A lysine on one strand of the target, an archaeal TIGR04076 family protein, sits in the middle of this site, where a phenylalanine and two glutamates of an antibody Fv meet it. The structures here are computed, so every effect on binding is a prediction and not a measurement.

Target sequence: MVSFRITVVKVFEPKDVIGKDFIRTNGEPIPKCPFLEETQKFLVDEMLTQPEGFCPHAWYGIFKEIWMLRNGNGYPDWTGENTLFATCPDGIRPVCFKIEKLDHK

Starting Fv: VH: QVQLVQSGAEVKKPGASVKVSCKGSGYTFTEHFIHWVRQAPGQRLEWIGEINPSVVKNRYNQKFKGRVTLTVDISASTAYMELSSLRSEDTAVYYCAREDKELFAFDIWGQGTLVTVSS VL: DVVMTQSPLSLPVTPGEPASISCRSSQSFLNPVQLHFFNWYLQKPGQSPQLLIYGVSNRASGVPDRFSGSGSGTDFTLKISRVEAEDVGVYYCMQSLNNRPTFGQGTKVEIK

The predicted pose of the binder on its target:
Amino acid sequence: MVSFRITVVKVFEPKDVIGKDFIRTNGEPIPKCPFLEETQKFLVDEMLTQPEGFCPHAWYGIFKEIWMLRNGNGYPDWTGENTLFATCPDGIRPVCFKIEKLDHK
Amino acid sequence: QVQLVQSGAEVKKPGASVKVSCKGSGYTFTEHFIHWVRQAPGQRLEWIGEINPSVVKNRYNQKFKGRVTLTVDISASTAYMELSSLRSEDTAVYYCAREDKELFAFDIWGQGTLVTVSS
Amino acid sequence: DVVMTQSPLSLPVTPGEPASISCRSSQSFLNPVQLHFFNWYLQKPGQSPQLLIYGVSNRASGVPDRFSGSGSGTDFTLKISRVEAEDVGVYYCMQSLNNRPTFGQGTKVEIK
């Protein structure tokens, strides 16, 4: 049973966040997240298991939103009862996700 | 009643562009992804790309090397596929398909649009 | 790209007899959730494809119960318990494990 769909909405570059490219101390630029692409979809089962291929750091960062959608009413006057947007904890090049609780009718 | 209706057949010369429309009806257009798939004569189905109408984000099969552009007009519940720099091997039937939010499968397909590229 | 390999590519059948189509994936479906990324489509002559089976084993709306799907890992099977004349067409398996759909070659089912 699939309870949620997570969709990658936006993969930010450092310049989107801090106004310039971010360069490592070894001289290499830090690009956008190499693991996730916009429109990519992940499915979450009723046990709230981290999906295969999903970033653990991002999972940690969005788990509370998933929990709240499962056990509560979301924010009805914001994005509704079944939908939230959340970001991974990366402060320089975050990834934004849309989290949708599925209707199993 | 849920349906996708595509624009009519096109005949194009090499190097031209084509833009195919796909109008959805009978469902909430922004809740489901739209995919584009083509089928050259006698060939298997080939995925071209997808668009998420809720946030207007898309992703493409790299085979098309930036020749394809997917767009939507949400107010008209219509998706568009534009393919440029046409070649004879682009002759195919082009389909739009809805990926159902609950099934994760292409549950509704357009009727197809034949694009013929000939000199 | 994940390669989907169907067998047989041509399947002449006698009406009333069973038919079986295999699909092998070059990438393994590792868990039950990933099975939702595997589907079967039927393209009848002169028509666009239609969803037949989703998530390996679930019949789409309006699909008769003579159609069944099964499989896991890399090996998937579509069965028709009693082929009817209306079942002719090309059957395709499809995967979207990395959100990049690829289709099998197709299996042409026809009445002999």

Numbering is sequential along each chain. That lysine is target Lys41, and its partners are heavy-chain Phe33, Glu50 and Glu99. Nearby, target Leu43 offers a hydrophobic surface to both antibody chains. Charged target residues surround this center, including Arg5 and Lys98 on strands and Glu37, Glu38 and Glu52 in loops. The starting Fv is the first running best.

Trial 1 combines heavy-chain Lys101His with light-chain Leu30Lys and His36Leu. Lys101 forms a salt bridge with target Glu100 and lies against target Arg5 and Leu102. Leu30 touches target Glu52, and His36 touches target Val2 and Leu43. When these swaps go in, predicted affinity falls. The variant has no reliable pose, so contacts cannot explain the drop.

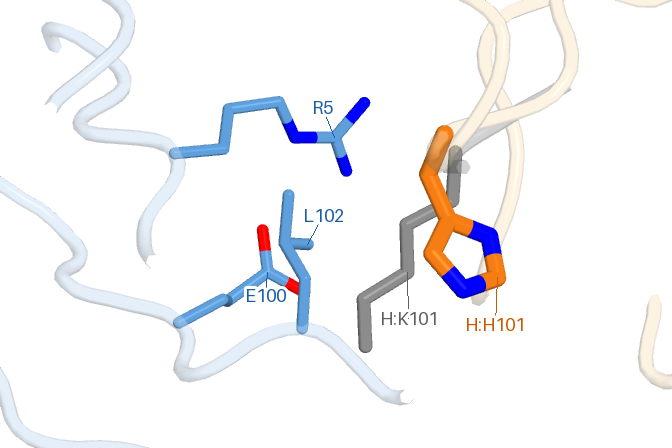
Heavy-chain Lys101His is laid onto the earlier pose, with the old side chain gray, the new one orange and target Arg5, Glu100 and Leu102 blue. Each close-up shows one of several predicted models, with close polar atoms joined by dashes; the discussion ignores those that don't recur across predictions.

Trial 2 makes heavy-chain Lys57Arg, Lys101His and Glu102Lys. Lys57 pairs with target Glu38, Lys101 pairs with target Glu100, and Glu102 touches target Leu102 and the Asp103 backbone. The change decreases predicted affinity. No dependable pose emerges, and although Lys101His recurs, it cannot be blamed alone.

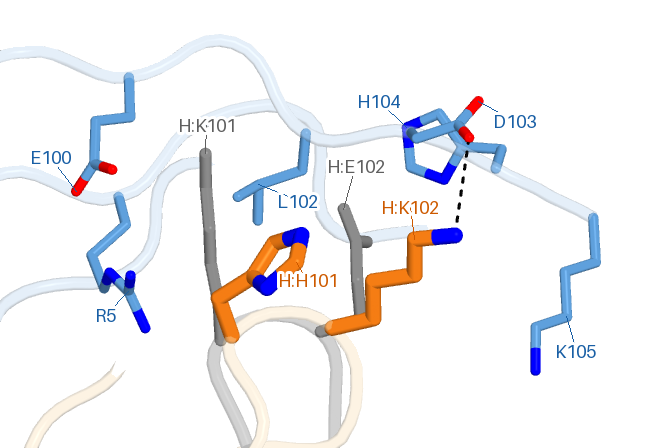
Heavy-chain Glu102Lys and Lys101His appear with target Arg5, Glu100, Leu102 and Asp103.

Trial 3 joins heavy-chain Ser54Gly and Lys101Tyr to light-chain Asn31Asp. Ser54 hydrogen-bonds to target Lys98, Lys101 bridges to target Glu100, and Asn31 grazes target Glu52. For predicted binding, the set is detrimental. Its placement is uncertain, though glycine has no side chain to offer target Lys98, which may contribute.

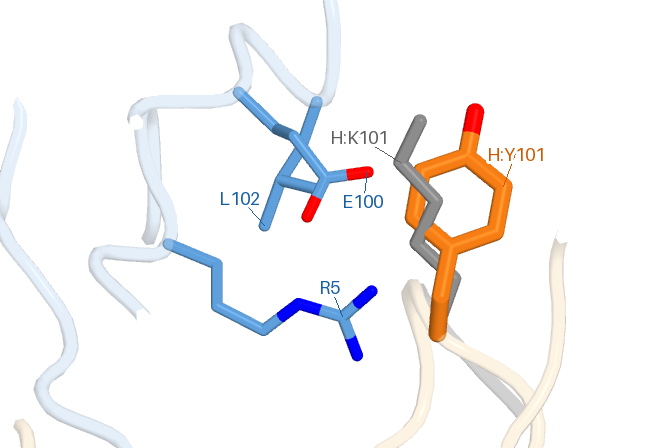
Heavy-chain Lys101Tyr is shown beside target Arg5, Glu100 and Leu102.

Trial 4 makes heavy-chain Ser54Glu in CDR-H2 and Phe104Met in CDR-H3. The serine hydrogen-bonds to target Lys98, while the phenylalanine rests on target Val2, Leu43 and Leu102. Of the two designs, the variant is by far the better predicted binder, and it becomes the running best. Glu54 lies along target Lys98 and forms a salt bridge with it. Met104 touches target Arg5, Lys41 and Leu43, and heavy-chain Lys101 leaves target Leu102. Turning a neutral hydrogen bond into a charge pair plausibly helps, but the two swaps are not tested apart.

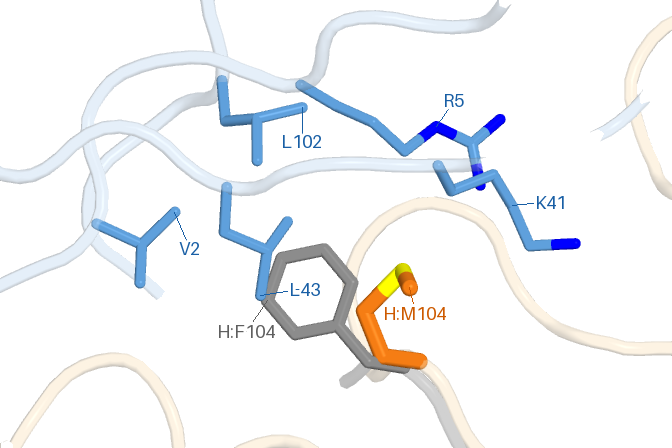
Heavy-chain Phe104Met is drawn among target Val2, Arg5, Lys41, Leu43 and Leu102.

Trial 5 tries heavy-chain Glu99Tyr and Lys101Arg, both in CDR-H3. Glu99 forms salt bridges with target Arg5 and Lys41, and Lys101 with target Glu100. Modeling suggests that the binder loses a great deal of affinity. There is no trustworthy pose, but removing an acid from beside two basic residues is a likely cost.

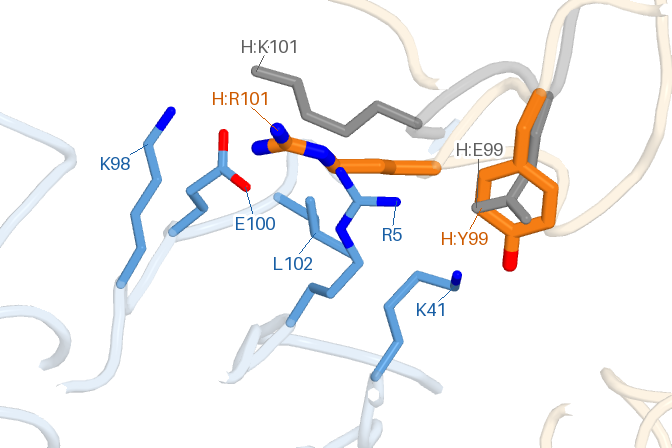
Heavy-chain Lys101Arg and Glu99Tyr are overlaid on the earlier pose near target Arg5, Lys41 and Glu100.

Trial 6 pairs heavy-chain Glu54Asp with light-chain Phe37Gln. Glu54 lies against target Lys98, and Phe37 against target Leu43. On this prediction, the swaps would make binding much weaker. Asp54 keeps the salt bridge without the packing, and Gln37 still touches target Leu43. Heavy-chain Glu99 also loses its bridge to target Arg5 and its packing against target Lys41. The shorter acid may fit less snugly, and a polar amide may suit leucine less than an aromatic ring does.

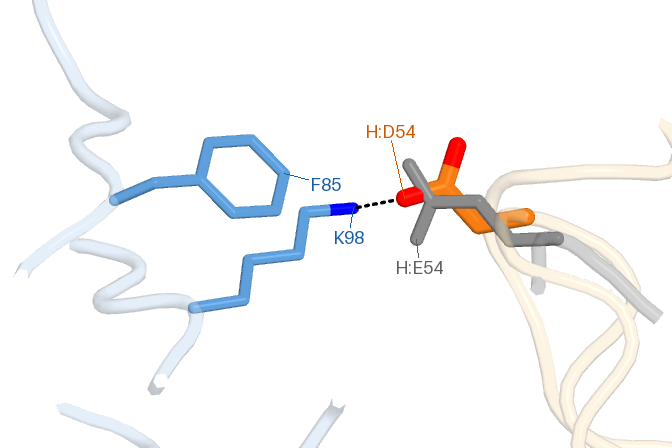
Heavy-chain Glu54Asp appears with target Phe85 and Lys98.

Trial 7 changes the same partners of target Lys98 and Leu43, through heavy-chain Glu54Gln and light-chain Phe37Leu. With these in the binder, predicted affinity falls sharply. Gln54 offers only a hydrogen bond to the lysine, while Leu37 stays on target Leu43. Heavy-chain Arg59 loses its bridge to target Glu37, and heavy-chain Met104 shifts from target Arg5 and Lys41 toward Val2. The missing charge, the missing ring or both could be responsible.

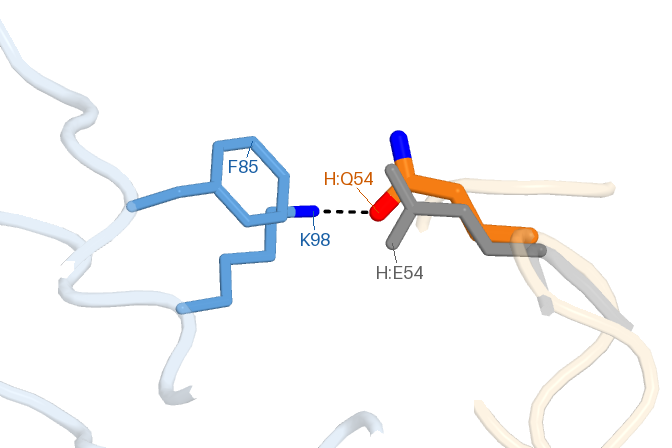
Heavy-chain Glu54Gln is shown next to target Phe85 and Lys98.

Trial 8 makes heavy-chain Glu54Asp and Val55Leu, replacing neighbors that touch target Lys98 and Val9, respectively. The change greatly decreases computed affinity. The pose is unresolved, though a second loss with aspartate is consistent with position 54 needing glutamate's reach.

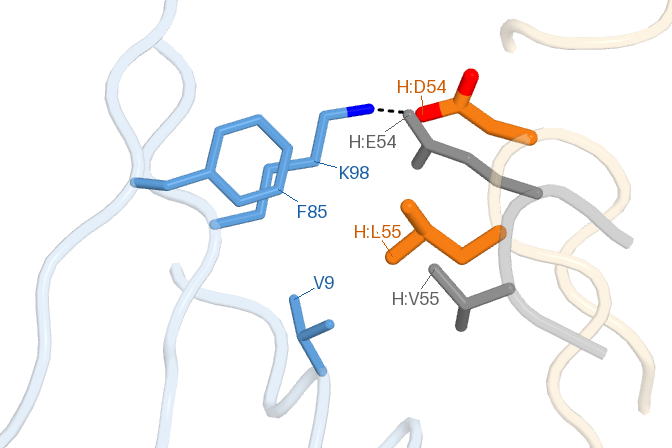
Heavy-chain Glu54Asp and Val55Leu are drawn with target Val9, Phe85 and Lys98.

Trial 9 introduces heavy-chain Arg59Thr and Glu102Tyr. Arg59, in CDR-H2, bridges to target Glu37 and hydrogen-bonds to target Thr39. Glu102 rests on target Leu102, close to the like charge of target Asp103. For predicted binding, the pair is beneficial, and it is carried into the running best. Thr59 hydrogen-bonds to target Thr39 and the Glu38 backbone, and Tyr102 stays on target Leu102. Light-chain Asn99 gains hydrogen bonds to target Glu37, Thr39 and Lys41, while giving up its packing and backbone bond at that lysine. The smaller threonine may let this polar network form, though neither swap is tried alone.

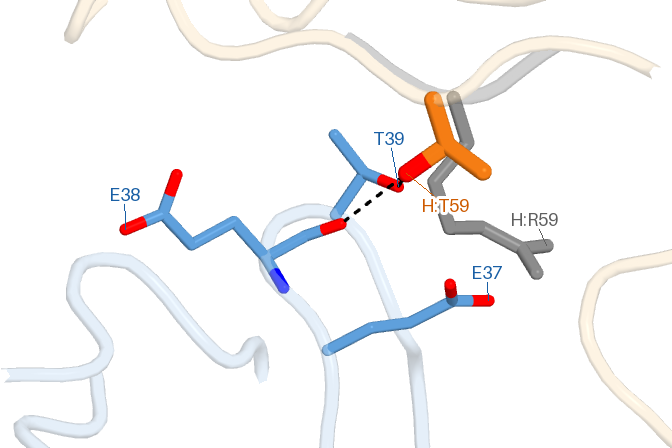
Heavy-chain Arg59Thr appears beside target Glu37, Glu38 and Thr39.

Trial 10 combines heavy-chain Lys101His and Tyr102Asp with light-chain Val33Ile. Lys101 contacts target Arg5 and Glu100, Tyr102 covers target Leu102, and Val33 touches target Leu43 and Asp45. Between the running best and this variant, the prediction strongly favors the running best. His101 hydrogen-bonds to target Arg5 but has no salt bridge, Asp102 only brushes the target, and Ile33 adds target Val2 and Val44. Lost packing at heavy-chain 102, or the loss of the lysine, may outweigh the added contacts.

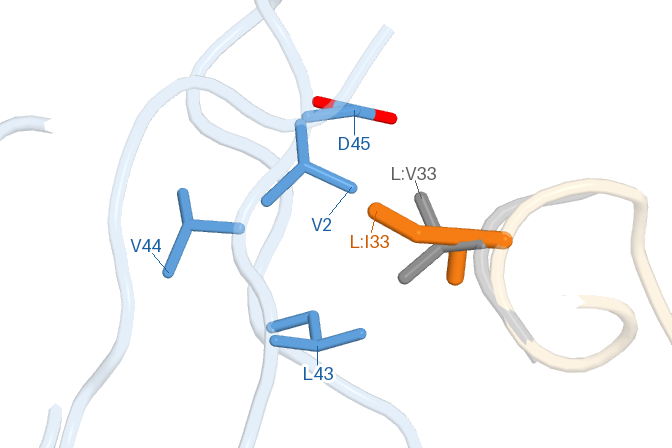
Light-chain Val33Ile is shown with target Val2, Leu43, Val44 and Asp45.

Trial 11 makes heavy-chain Asn52Asp with light-chain Phe37Asn and Arg100Asn. Asn52 skims target Thr7 and Thr39, Phe37 sits on target Leu43, and Arg100 pairs with target Glu37. Modeling suggests a large loss of affinity. The binder cannot be placed reliably, but giving up both a hydrophobic contact and a salt bridge is a reasonable explanation.

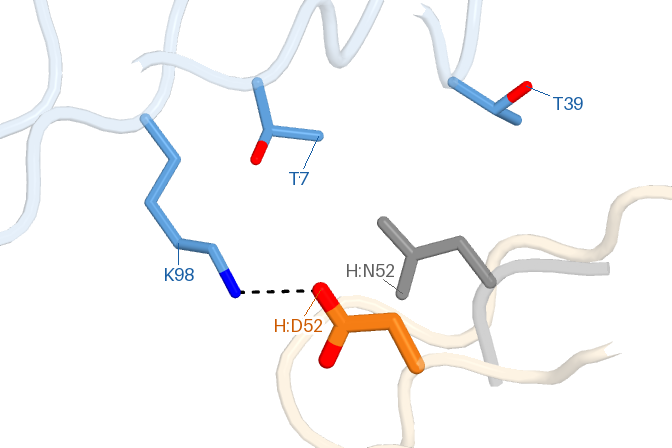
Heavy-chain Asn52Asp is drawn near target Thr7, Thr39 and Lys98.

Trial 12 brings heavy-chain Asn58Ser and Met104Tyr together with light-chain Gln34Tyr. Asn58 lightly contacts target Glu38 and Thr39, Met104 lies on target Lys41 and Leu43, and Gln34 meets target Glu52. On this prediction, binding would be much weaker. Ser58 remains marginal, Tyr104 keeps only target Leu43, and Tyr34 adds a hydrogen bond to the target Glu52 backbone. Light-chain Leu30 and Val33 lose target Glu52 and Asp45, respectively, so the bulky rings may be displacing CDR-L1.

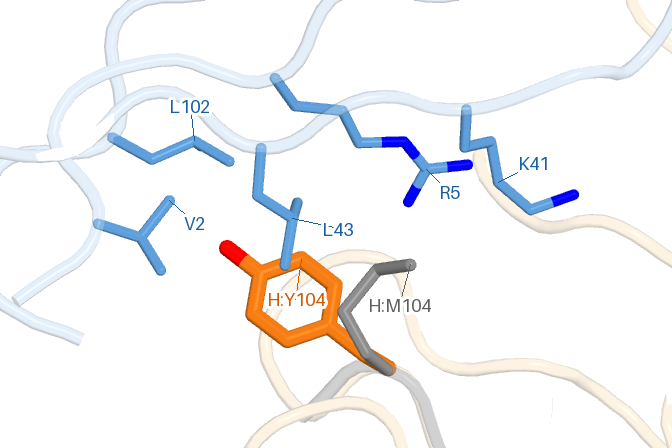
Heavy-chain Met104Tyr appears among target Val2, Arg5, Lys41, Leu43 and Leu102.

Trial 13 pairs heavy-chain Tyr102Glu with light-chain Leu30Lys. The tyrosine touches target Leu102, and the leucine touches target Glu52. When both go in, predicted affinity roughly holds, and the running best is unchanged. Lys30 forms a salt bridge with target Glu52. Glu102 keeps the leucine contact but sits near target Asp103, and heavy-chain Lys101 comes off target Arg5. The new attraction and repulsion may cancel, or both may be small.

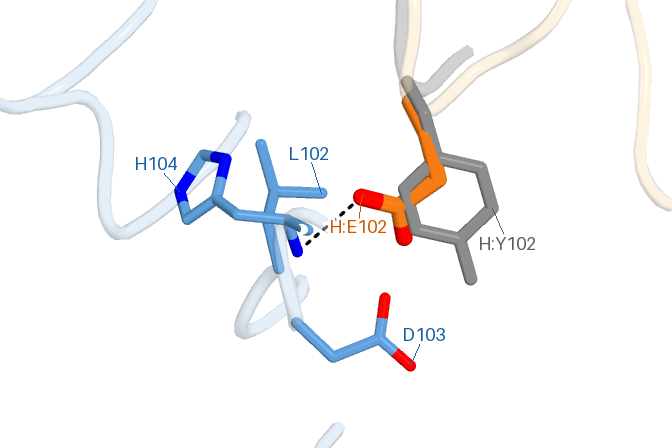
Heavy-chain Tyr102Glu is shown beside target Leu102, Asp103 and His104.

Trial 14 makes heavy-chain Glu99Asn and Tyr102Arg with light-chain Asn31Ser. Glu99 bridges to target Lys41, Tyr102 rests on target Leu102, and Asn31 just reaches target Glu52. The change steeply decreases predicted affinity. No firm pose is available, but as in trial 5, the central lysine is deprived of an acidic partner, which probably matters.

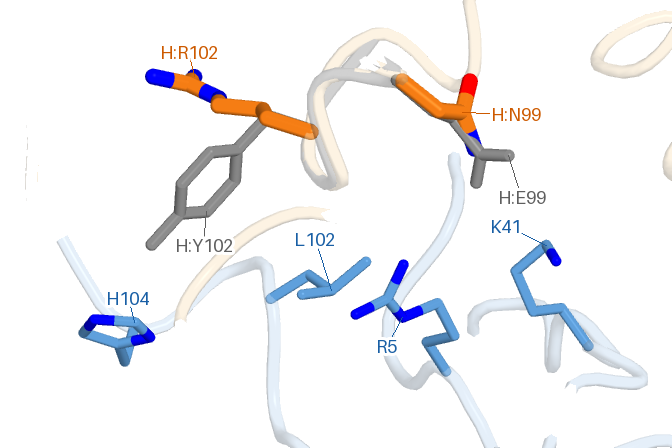
Heavy-chain Tyr102Arg and Glu99Asn are laid onto the earlier pose with target Arg5, Lys41, Leu102 and His104.

Trial 15 combines heavy-chain Glu99Tyr and Met104Glu with light-chain Phe37Met. Glu99 engages target Lys41, Phe37 engages target Leu43, and Met104 touches both. For modeled binding, the set is severely detrimental. The geometry is uncertain, but an acid at 104 apparently does not replace the one at 99, and it would put charge beside a hydrophobic patch.

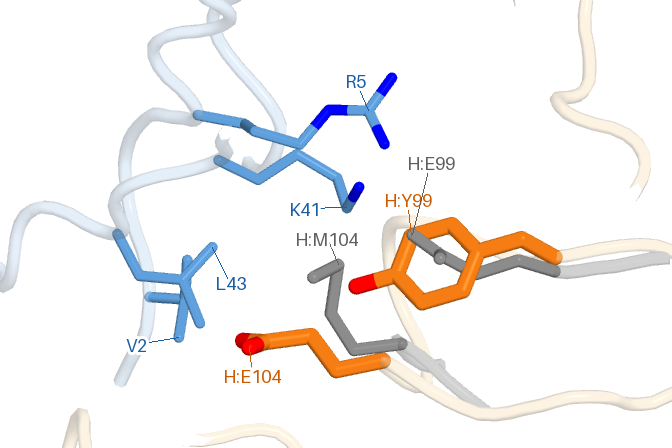
Heavy-chain Met104Glu and Glu99Tyr are overlaid on the earlier pose by target Val2, Arg5, Lys41 and Leu43.

Trial 16 makes heavy-chain Tyr102Glu and Met104Pro with light-chain Leu30Lys. Tyr102 touches target Leu102, Met104 touches target Lys41 and Leu43, and Leu30 touches target Glu52. Of the two designs, the better predicted binder is the variant, which becomes the running best. Lys30 bridges to target Glu52, and Glu102 hydrogen-bonds to the target Asp103 backbone despite the like charge. Heavy-chain Lys101 trades its packing and salt bridge for a backbone hydrogen bond with target Arg5. Only Met104Pro separates this variant from trial 13, so proline earns the credit in this setting. It scarcely reaches target Leu43, which suggests that it acts by shaping or stiffening CDR-H3.

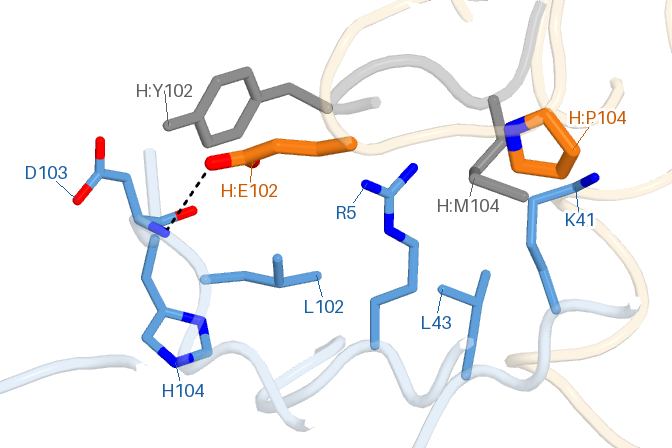
Heavy-chain Tyr102Glu and Met104Pro appear with target Arg5, Lys41, Leu43, Leu102 and Asp103.

Trial 17 pairs heavy-chain Phe33Arg with light-chain Gln34His. Phe33, in CDR-H1, lies across target Thr7, Thr39 and Lys41, and Gln34 touches target Glu52. Modeling suggests that the binder loses much of its affinity. No credible pose results, but arginine would replace a flat, nonpolar ring with a positive charge next to the central lysine, a probable mismatch.

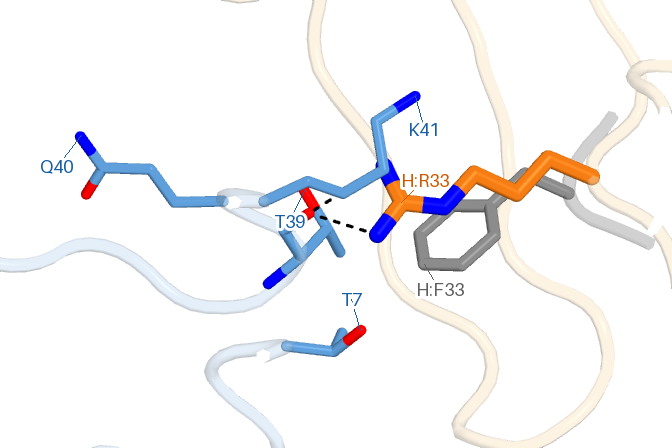
Heavy-chain Phe33Arg is drawn with target Thr7, Thr39, Gln40 and Lys41.

The best design overall is the trial 16 variant, predicted to bind far better than the start. It carries heavy-chain Ser54Glu, Arg59Thr and Phe104Pro and light-chain Leu30Lys, with heavy-chain 102 back at its original glutamate.

Final Fv: VH: QVQLVQSGAEVKKPGASVKVSCKGSGYTFTEHFIHWVRQAPGQRLEWIGEINPEVVKNTYNQKFKGRVTLTVDISASTAYMELSSLRSEDTAVYYCAREDKELPAFDIWGQGTLVTVSS VL: DVVMTQSPLSLPVTPGEPASISCRSSQSFKNPVQLHFFNWYLQKPGQSPQLLIYGVSNRASGVPDRFSGSGSGTDFTLKISRVEAEDVGVYYCMQSLNNRPTFGQGTKVEIK

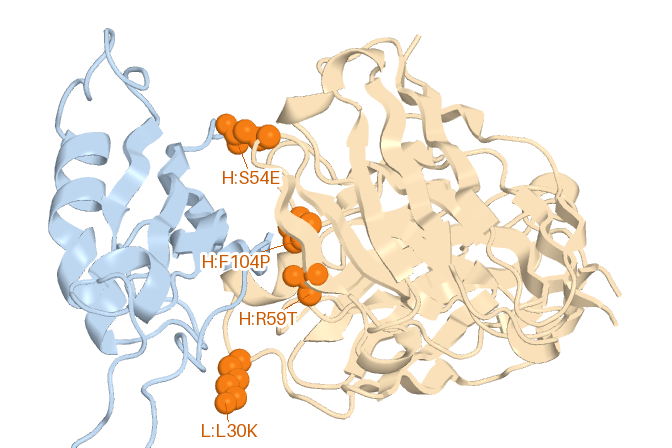
The whole final complex shows the target in pale blue and the binder in pale orange, with side chains that differ from the start as orange spheres.

The predictions favor a binder that surrounds target Lys41 with acids at heavy-chain 50 and 99 and an aromatic ring at heavy-chain 33. In CDR-H2, they favor glutamate at 54, which has both the length and the charge to engage target Lys98, and a small hydrogen-bonding threonine at 59 beside target Glu38 and Thr39. In CDR-H3, they favor lysine at 101, a side chain at 102 long enough to reach target Leu102, and proline at 104. On the light chain, the preferred design covers target Leu43 with Val33, His36 and Phe37, and meets target Glu37 with Asn99 and Arg100. Lysine at light-chain 30 complements target Glu52, though it shows no benefit on its own evidence.

Because the swaps come in groups, most of these preferences are inferences. With that limit, the predictions argue against removing the acid at heavy-chain 99, putting positive charge at heavy-chain 33, shortening or neutralizing heavy-chain Glu54, and replacing heavy-chain Lys101 or light-chain Phe37.